# Antibody substitutions against a DUF2267 domain-containing protein

The target, a DUF2267 domain-containing protein from Actinomycetes: MNEIVELIRRRACLAESRDAERAAHAVLRTLSERISPEAAASLAVQLPAGLADDLRPGGGRGERFELEDFVGRIAHRADLTDPEAVHRAGVVLAVLGRETVQVADEVWDVLPEPLRHLVAARAA

The starting antibody Fv, with heavy (HC) and light (LC) chains each numbered sequentially: VH: QVQLVQSGAEVKKPGASVKVSCKASGYNFIDDAISWVRQAPGQGLEWMGWIMPVVGMISYNQKLQGRVTMTTDTSTSTAYMELRSLRSDDTAVYYCARLPVDRFTLFDYWGQGTLVTVSS VL: DIVMTQSPDSLAVSLGERATINCKSSQSLLNRSRNKHRLTWYQQKPGQPPKLLIYWASKRYSGVPDRFSGSGSGTDFTLTISSLQAEDVAVYYCQSYSGKFITFGQGTKLEIK

All structures and outcomes here are computed predictions, unconfirmed by experiment.

## CDR-H3, CDR-H2 and the LC loops

HC Val101 and Asp102 touch target His87 and hydrogen-bond to Arg88 through their backbones. How do valine 101 to lysine and aspartate 102 to tyrosine alter the interaction?

Result: The predicted interaction is greatly diminished, with no reliable pose. Lysine's positive charge may be unwelcome near target Arg88.

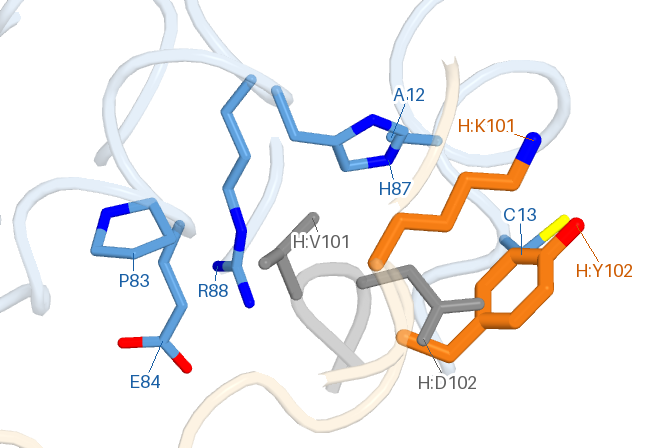
HC valine 101 to lysine and aspartate 102 to tyrosine (old gray, new orange), with target His87 and Arg88 in blue. Dashes in these pictures mark polar contacts in a single prediction; the text goes by what most predictions agree on, which may be fewer bonds.

HC Trp50 rests against target Asp82 and Pro83, and LC Asn31 hydrogen-bonds to target Asp79's backbone. Do tryptophan 50 to aspartate and asparagine 31 to arginine leave the target bound more firmly?

Result: No, far less firmly as modelled, without a dependable pose. Charge repulsion from target Asp82 or crowding near Asp79 could be responsible.

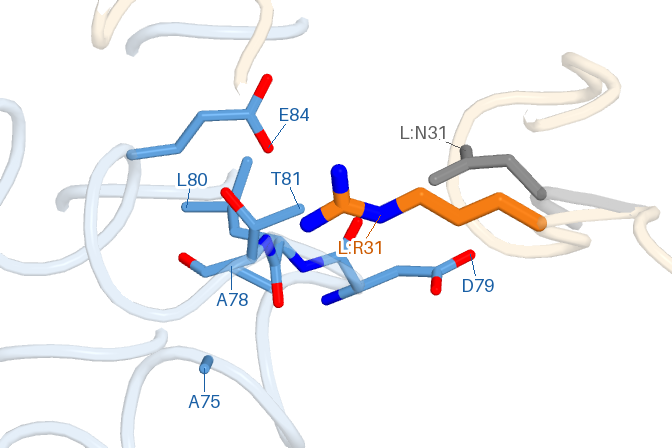
LC asparagine 31 to arginine, overlaid on the earlier pose near target Asp79.

HC Met52 touches target Pro83 and Val86. How would binding shift with methionine 52 to leucine?

Result: It is predicted to stay about the same. Leucine keeps both hydrophobic contacts.

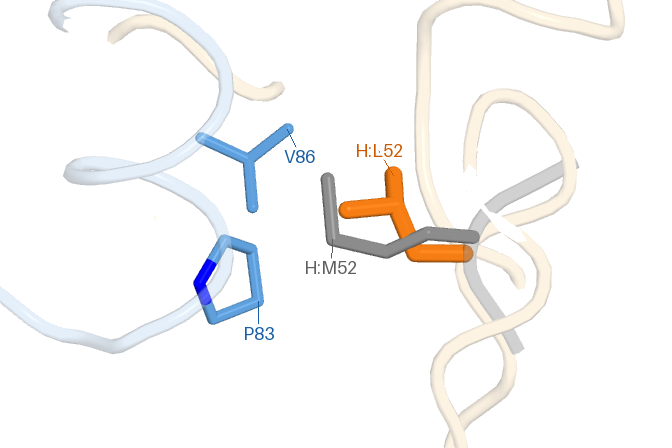
HC methionine 52 to leucine, with target Pro83 and Val86.

HC Asp102 meets target His87 and Arg88, while LC Lys100 grazes target Asp82. How does a variant with aspartate 102 to tyrosine and lysine 100 to arginine compare with the best design so far?

Result: Predicted affinity matches closely. Tyrosine touches target Cys13 and His87, and arginine forms salt bridges with target Glu68 and Asp82. Tolerance of tyrosine here points toward HC Lys101 as the first variant's problem.

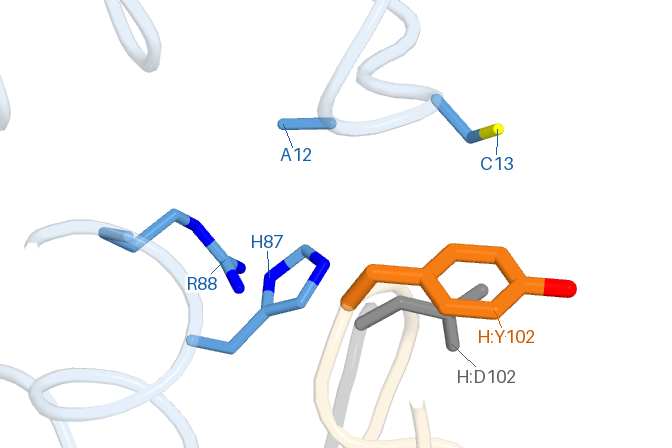
HC aspartate 102 to tyrosine, with target Cys13, His87 and Arg88.

## Around target Asp79 and Thr81

LC Ser33 hydrogen-bonds to target Arg22 and Asp79, and LC Tyr97 covers target Thr81 and Pro83. Do serine 33 to phenylalanine and tyrosine 97 to lysine make a better binder?

Result: No, a far worse one is predicted, with no settled pose. Losing serine's hydroxyl, tyrosine's ring or both may explain this.

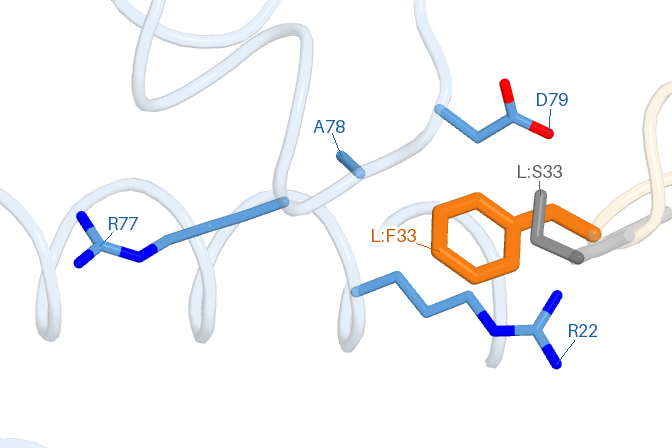
LC serine 33 to phenylalanine, with target Arg22 and Asp79.

HC Thr105 touches target Thr81, and LC Arg32's backbone hydrogen-bonds to target Asp79. Do threonine 105 to glutamine and arginine 32 to asparagine raise, lower or preserve binding?

Result: They roughly preserve predicted binding. Both positions largely lose contact, perhaps offset by gains elsewhere, including HC Phe104 against target Glu84.

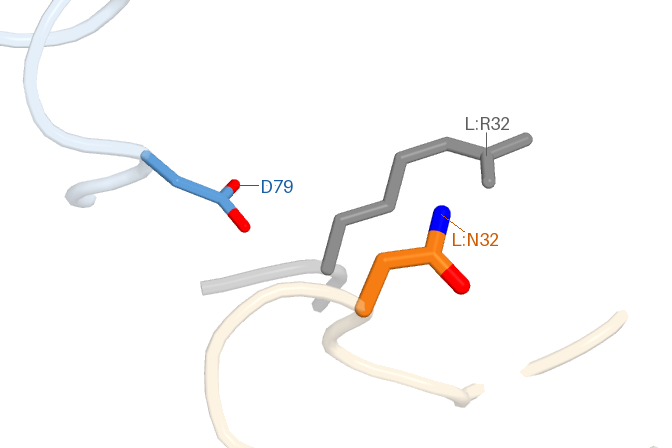
LC arginine 32 to asparagine, with target Asp79.

## CDR-H2 and the third loop of each chain

HC Val55 sits among target Leu67, Val86 and Pro114, and HC Thr105 against target Thr81. How do valine 55 to aspartate and threonine 105 to isoleucine alter the interaction?

Result: The modelled interaction is sharply diminished and the pose uncertain. Placing a charge in a hydrophobic patch is the likelier cause, though isoleucine may contribute.

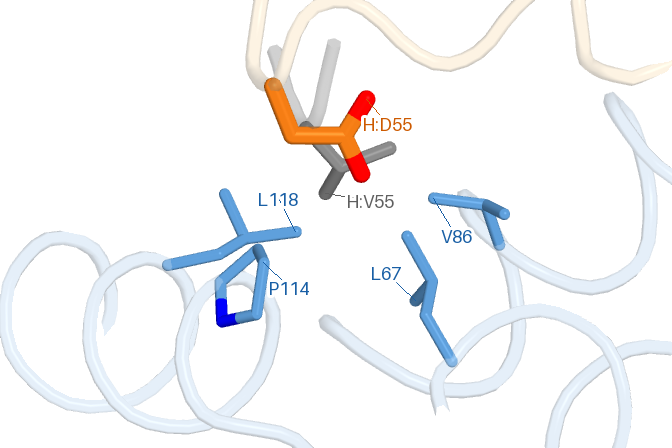
HC valine 55 to aspartate, overlaid on the earlier pose with target Leu67, Val86 and Pro114.

HC Ile58 makes no lasting target contact. Does isoleucine 58 to threonine leave the target bound more firmly?

Result: Yes, more firmly by prediction, and this variant replaces the starting sequence as the best design so far. Threonine also lacks a steady partner, so contacts do not explain the gain.

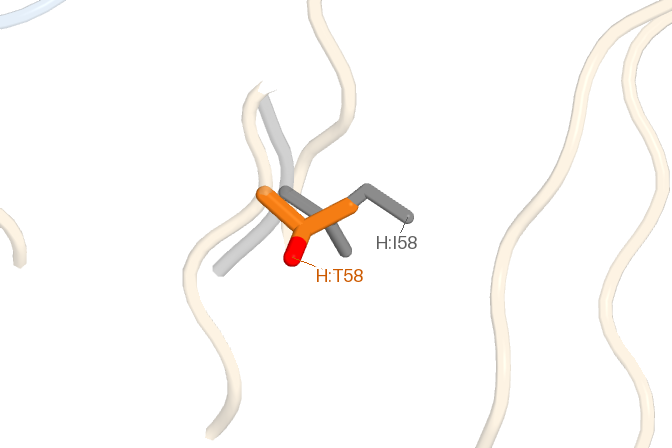
HC isoleucine 58 to threonine, with no target residue near enough to draw.

LC Tyr97 now touches target Thr81, while LC Gly99 only brushes target Thr81 and Asp82. How would binding shift with tyrosine 97 to phenylalanine and glycine 99 to arginine?

Result: It is expected to strengthen, and both substitutions are kept. Phenylalanine meets target Thr81 and Pro83. Arginine lies along target Gly72 and Ala75 and holds Asp82 by a salt bridge and a backbone hydrogen bond. Its reach and charge plausibly help, though neither substitution is tested alone.

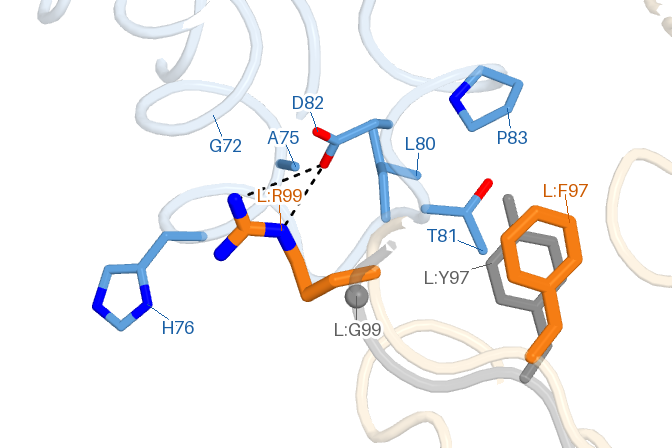
LC glycine 99 to arginine and tyrosine 97 to phenylalanine, with target Ala75, Thr81, Asp82 and Pro83.

## CDR-H1 and CDR-H3

HC Asp31 forms a salt bridge with target Arg122. Does aspartate 31 to glutamate make a better binder?

Result: No, predicted binding is little different, and aspartate stays. The bridge persists, so either acid seems adequate.

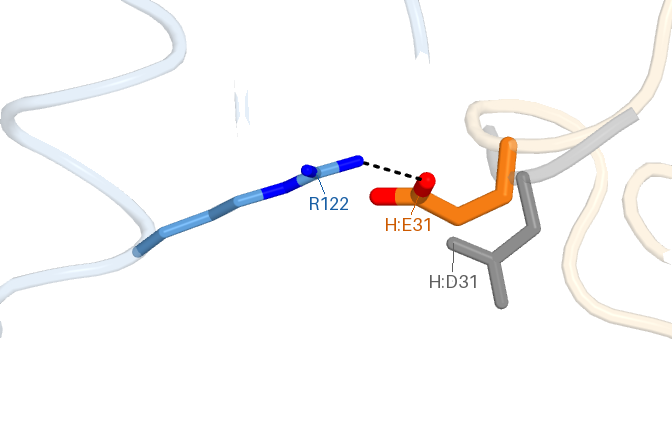
HC aspartate 31 to glutamate, with target Arg122.

HC Val101 touches target His87, and HC Phe104 covers target Pro83, Glu84 and His87. Do valine 101 to glutamate and phenylalanine 104 to glycine raise, lower or preserve binding?

Result: They raise predicted binding, and both carry forward. Glutamate touches target Pro83 and forms a salt bridge with Arg122, while glycine scarcely reaches the target. The added charge pair, room freed in the loop, or both may help.

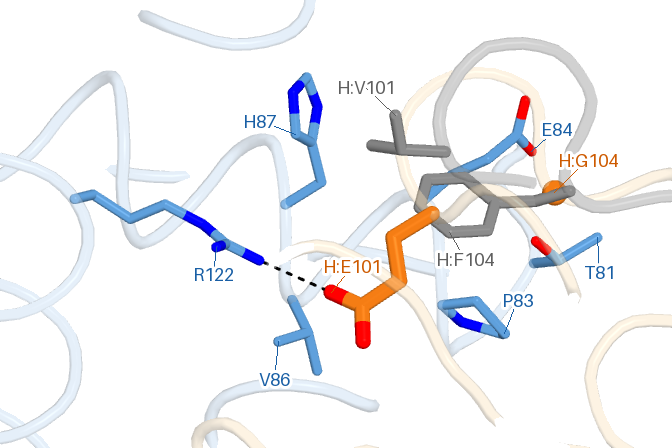
HC valine 101 to glutamate and phenylalanine 104 to glycine, with target Pro83, His87 and Arg122.

## The CDR-H2 methionines and the charged loop residues

HC Met52 now touches target Asp82, Pro83 and Val86, and HC Met57 touches target Leu67, Glu68 and Val71. How does a variant with methionine 52 to leucine and methionine 57 to leucine compare with the best design so far?

Result: Its predicted affinity falls short. HC Leu52 retains only target Val86, and HC Leu57 loses target Val71. Branched leucine may lack methionine's reach.

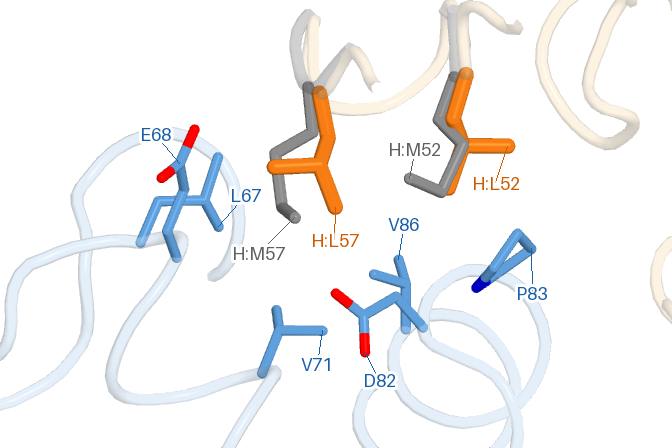
HC methionines 52 and 57 to leucine, with target Leu67, Val71, Pro83 and Val86.

With HC Met57 still against target Leu67, Glu68 and Val71, how does methionine 57 to arginine alone alter the interaction?

Result: The computed interaction is greatly diminished. Arginine gains salt bridges with target Glu68 and Asp82 but leaves Leu67 and Val71, suggesting that hydrophobic packing matters more here.

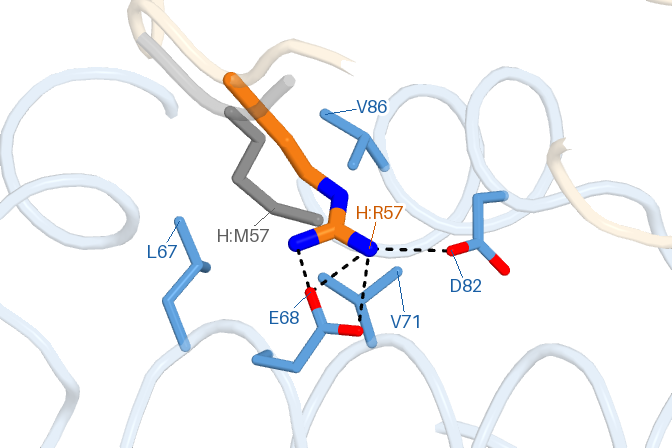
HC methionine 57 to arginine, with target Leu67, Glu68, Val71 and Asp82.

HC Met52 spans target Asp82, Pro83 and Val86, and LC Arg34 lies near the like-charged target Arg88. Do methionine 52 to leucine and arginine 34 to histidine leave the target bound more firmly?

Result: No, less firmly as modelled. Histidine hydrogen-bonds to target Arg88, but leucine again keeps only target Val86, which may outweigh the relieved repulsion.

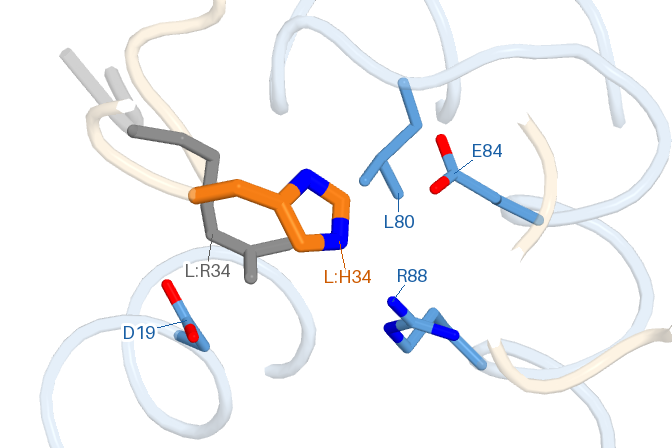
LC arginine 34 to histidine, with target Asp19 and Arg88.

HC Met52 has those same contacts, while LC Arg99 lies across target Ala75 and Thr81 and pairs with Asp82. How would binding shift with methionine 52 to leucine and arginine 99 to glycine?

Result: It is expected to weaken greatly. Leucine touches target Pro83 and Val86, and glycine keeps only the backbone hydrogen bond with target Asp82. Other variants with HC Leu52 suffer less, which implicates the missing arginine side chain.

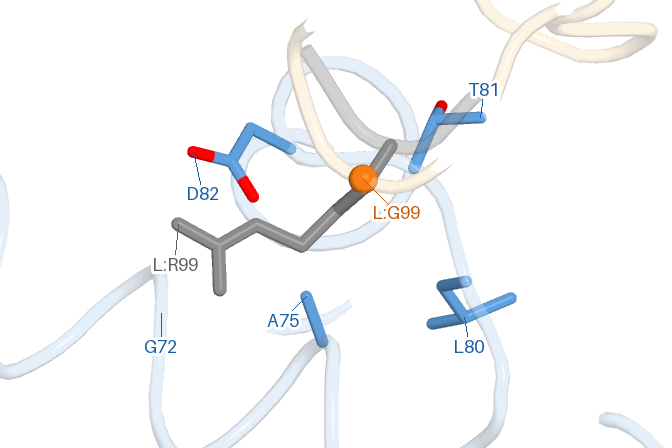
LC arginine 99 to glycine, with target Ala75, Thr81 and Asp82.

HC Asp102 touches target His87 and hydrogen-bonds through its backbone to target Arg88, which lies near LC Arg34. How does a variant with aspartate 102 to serine and arginine 34 to histidine compare with the best design so far?

Result: It matches closely in predicted affinity and is not adopted. Serine keeps both contacts, and histidine hydrogen-bonds to target Asp19. Tolerance of histidine here suggests that HC Leu52 caused the loss when those two were paired.

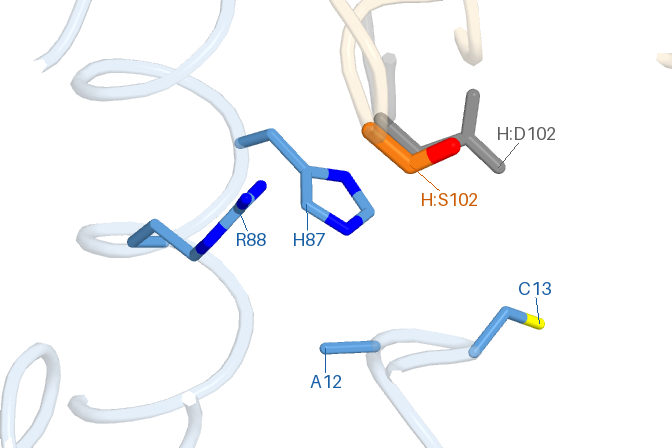
HC aspartate 102 to serine, with target His87 and Arg88.

## The whole interface

The best design overall combines HC isoleucine 58 to threonine, valine 101 to glutamate and phenylalanine 104 to glycine with LC tyrosine 97 to phenylalanine and glycine 99 to arginine. It has a confidently modelled interface and is predicted to bind far better than the starting design.

Its sequence: VH: QVQLVQSGAEVKKPGASVKVSCKASGYNFIDDAISWVRQAPGQGLEWMGWIMPVVGMTSYNQKLQGRVTMTTDTSTSTAYMELRSLRSDDTAVYYCARLPEDRGTLFDYWGQGTLVTVSS VL: DIVMTQSPDSLAVSLGERATINCKSSQSLLNRSRNKHRLTWYQQKPGQPPKLLIYWASKRYSGVPDRFSGSGSGTDFTLTISSLQAEDVAVYYCQSFSRKFITFGQGTKLEIK

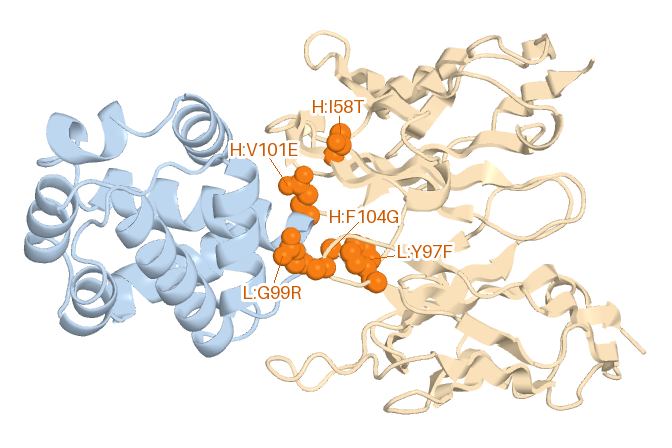
The final complex, target pale blue and binder pale orange, with substituted side chains as orange spheres.

The predictions favor hydrophobic side chains over target Leu67, Val71, Pro83 and Val86, supplied by HC Trp50, Val55 and the flexible Met52 and Met57. Around these, they favor complementary charges: LC Arg99 at target Asp82, and acids at HC 31 and 101 facing target Arg122. Those gains at LC 99 and HC 101 come paired with LC Phe97 and HC Gly104, respectively. Small polar residues appear to suit LC 31 and 33, HC Thr58 helps for unexplained reasons, and HC 102 accepts varied side chains.

Avoid arginine at HC 57, even though it adds salt bridges. Paired substitutions also caution against acids at HC 50 and 55, leucine for the methionines in the final design, lysine at HC 101 or LC 97, and bulky residues at LC 31 and 33.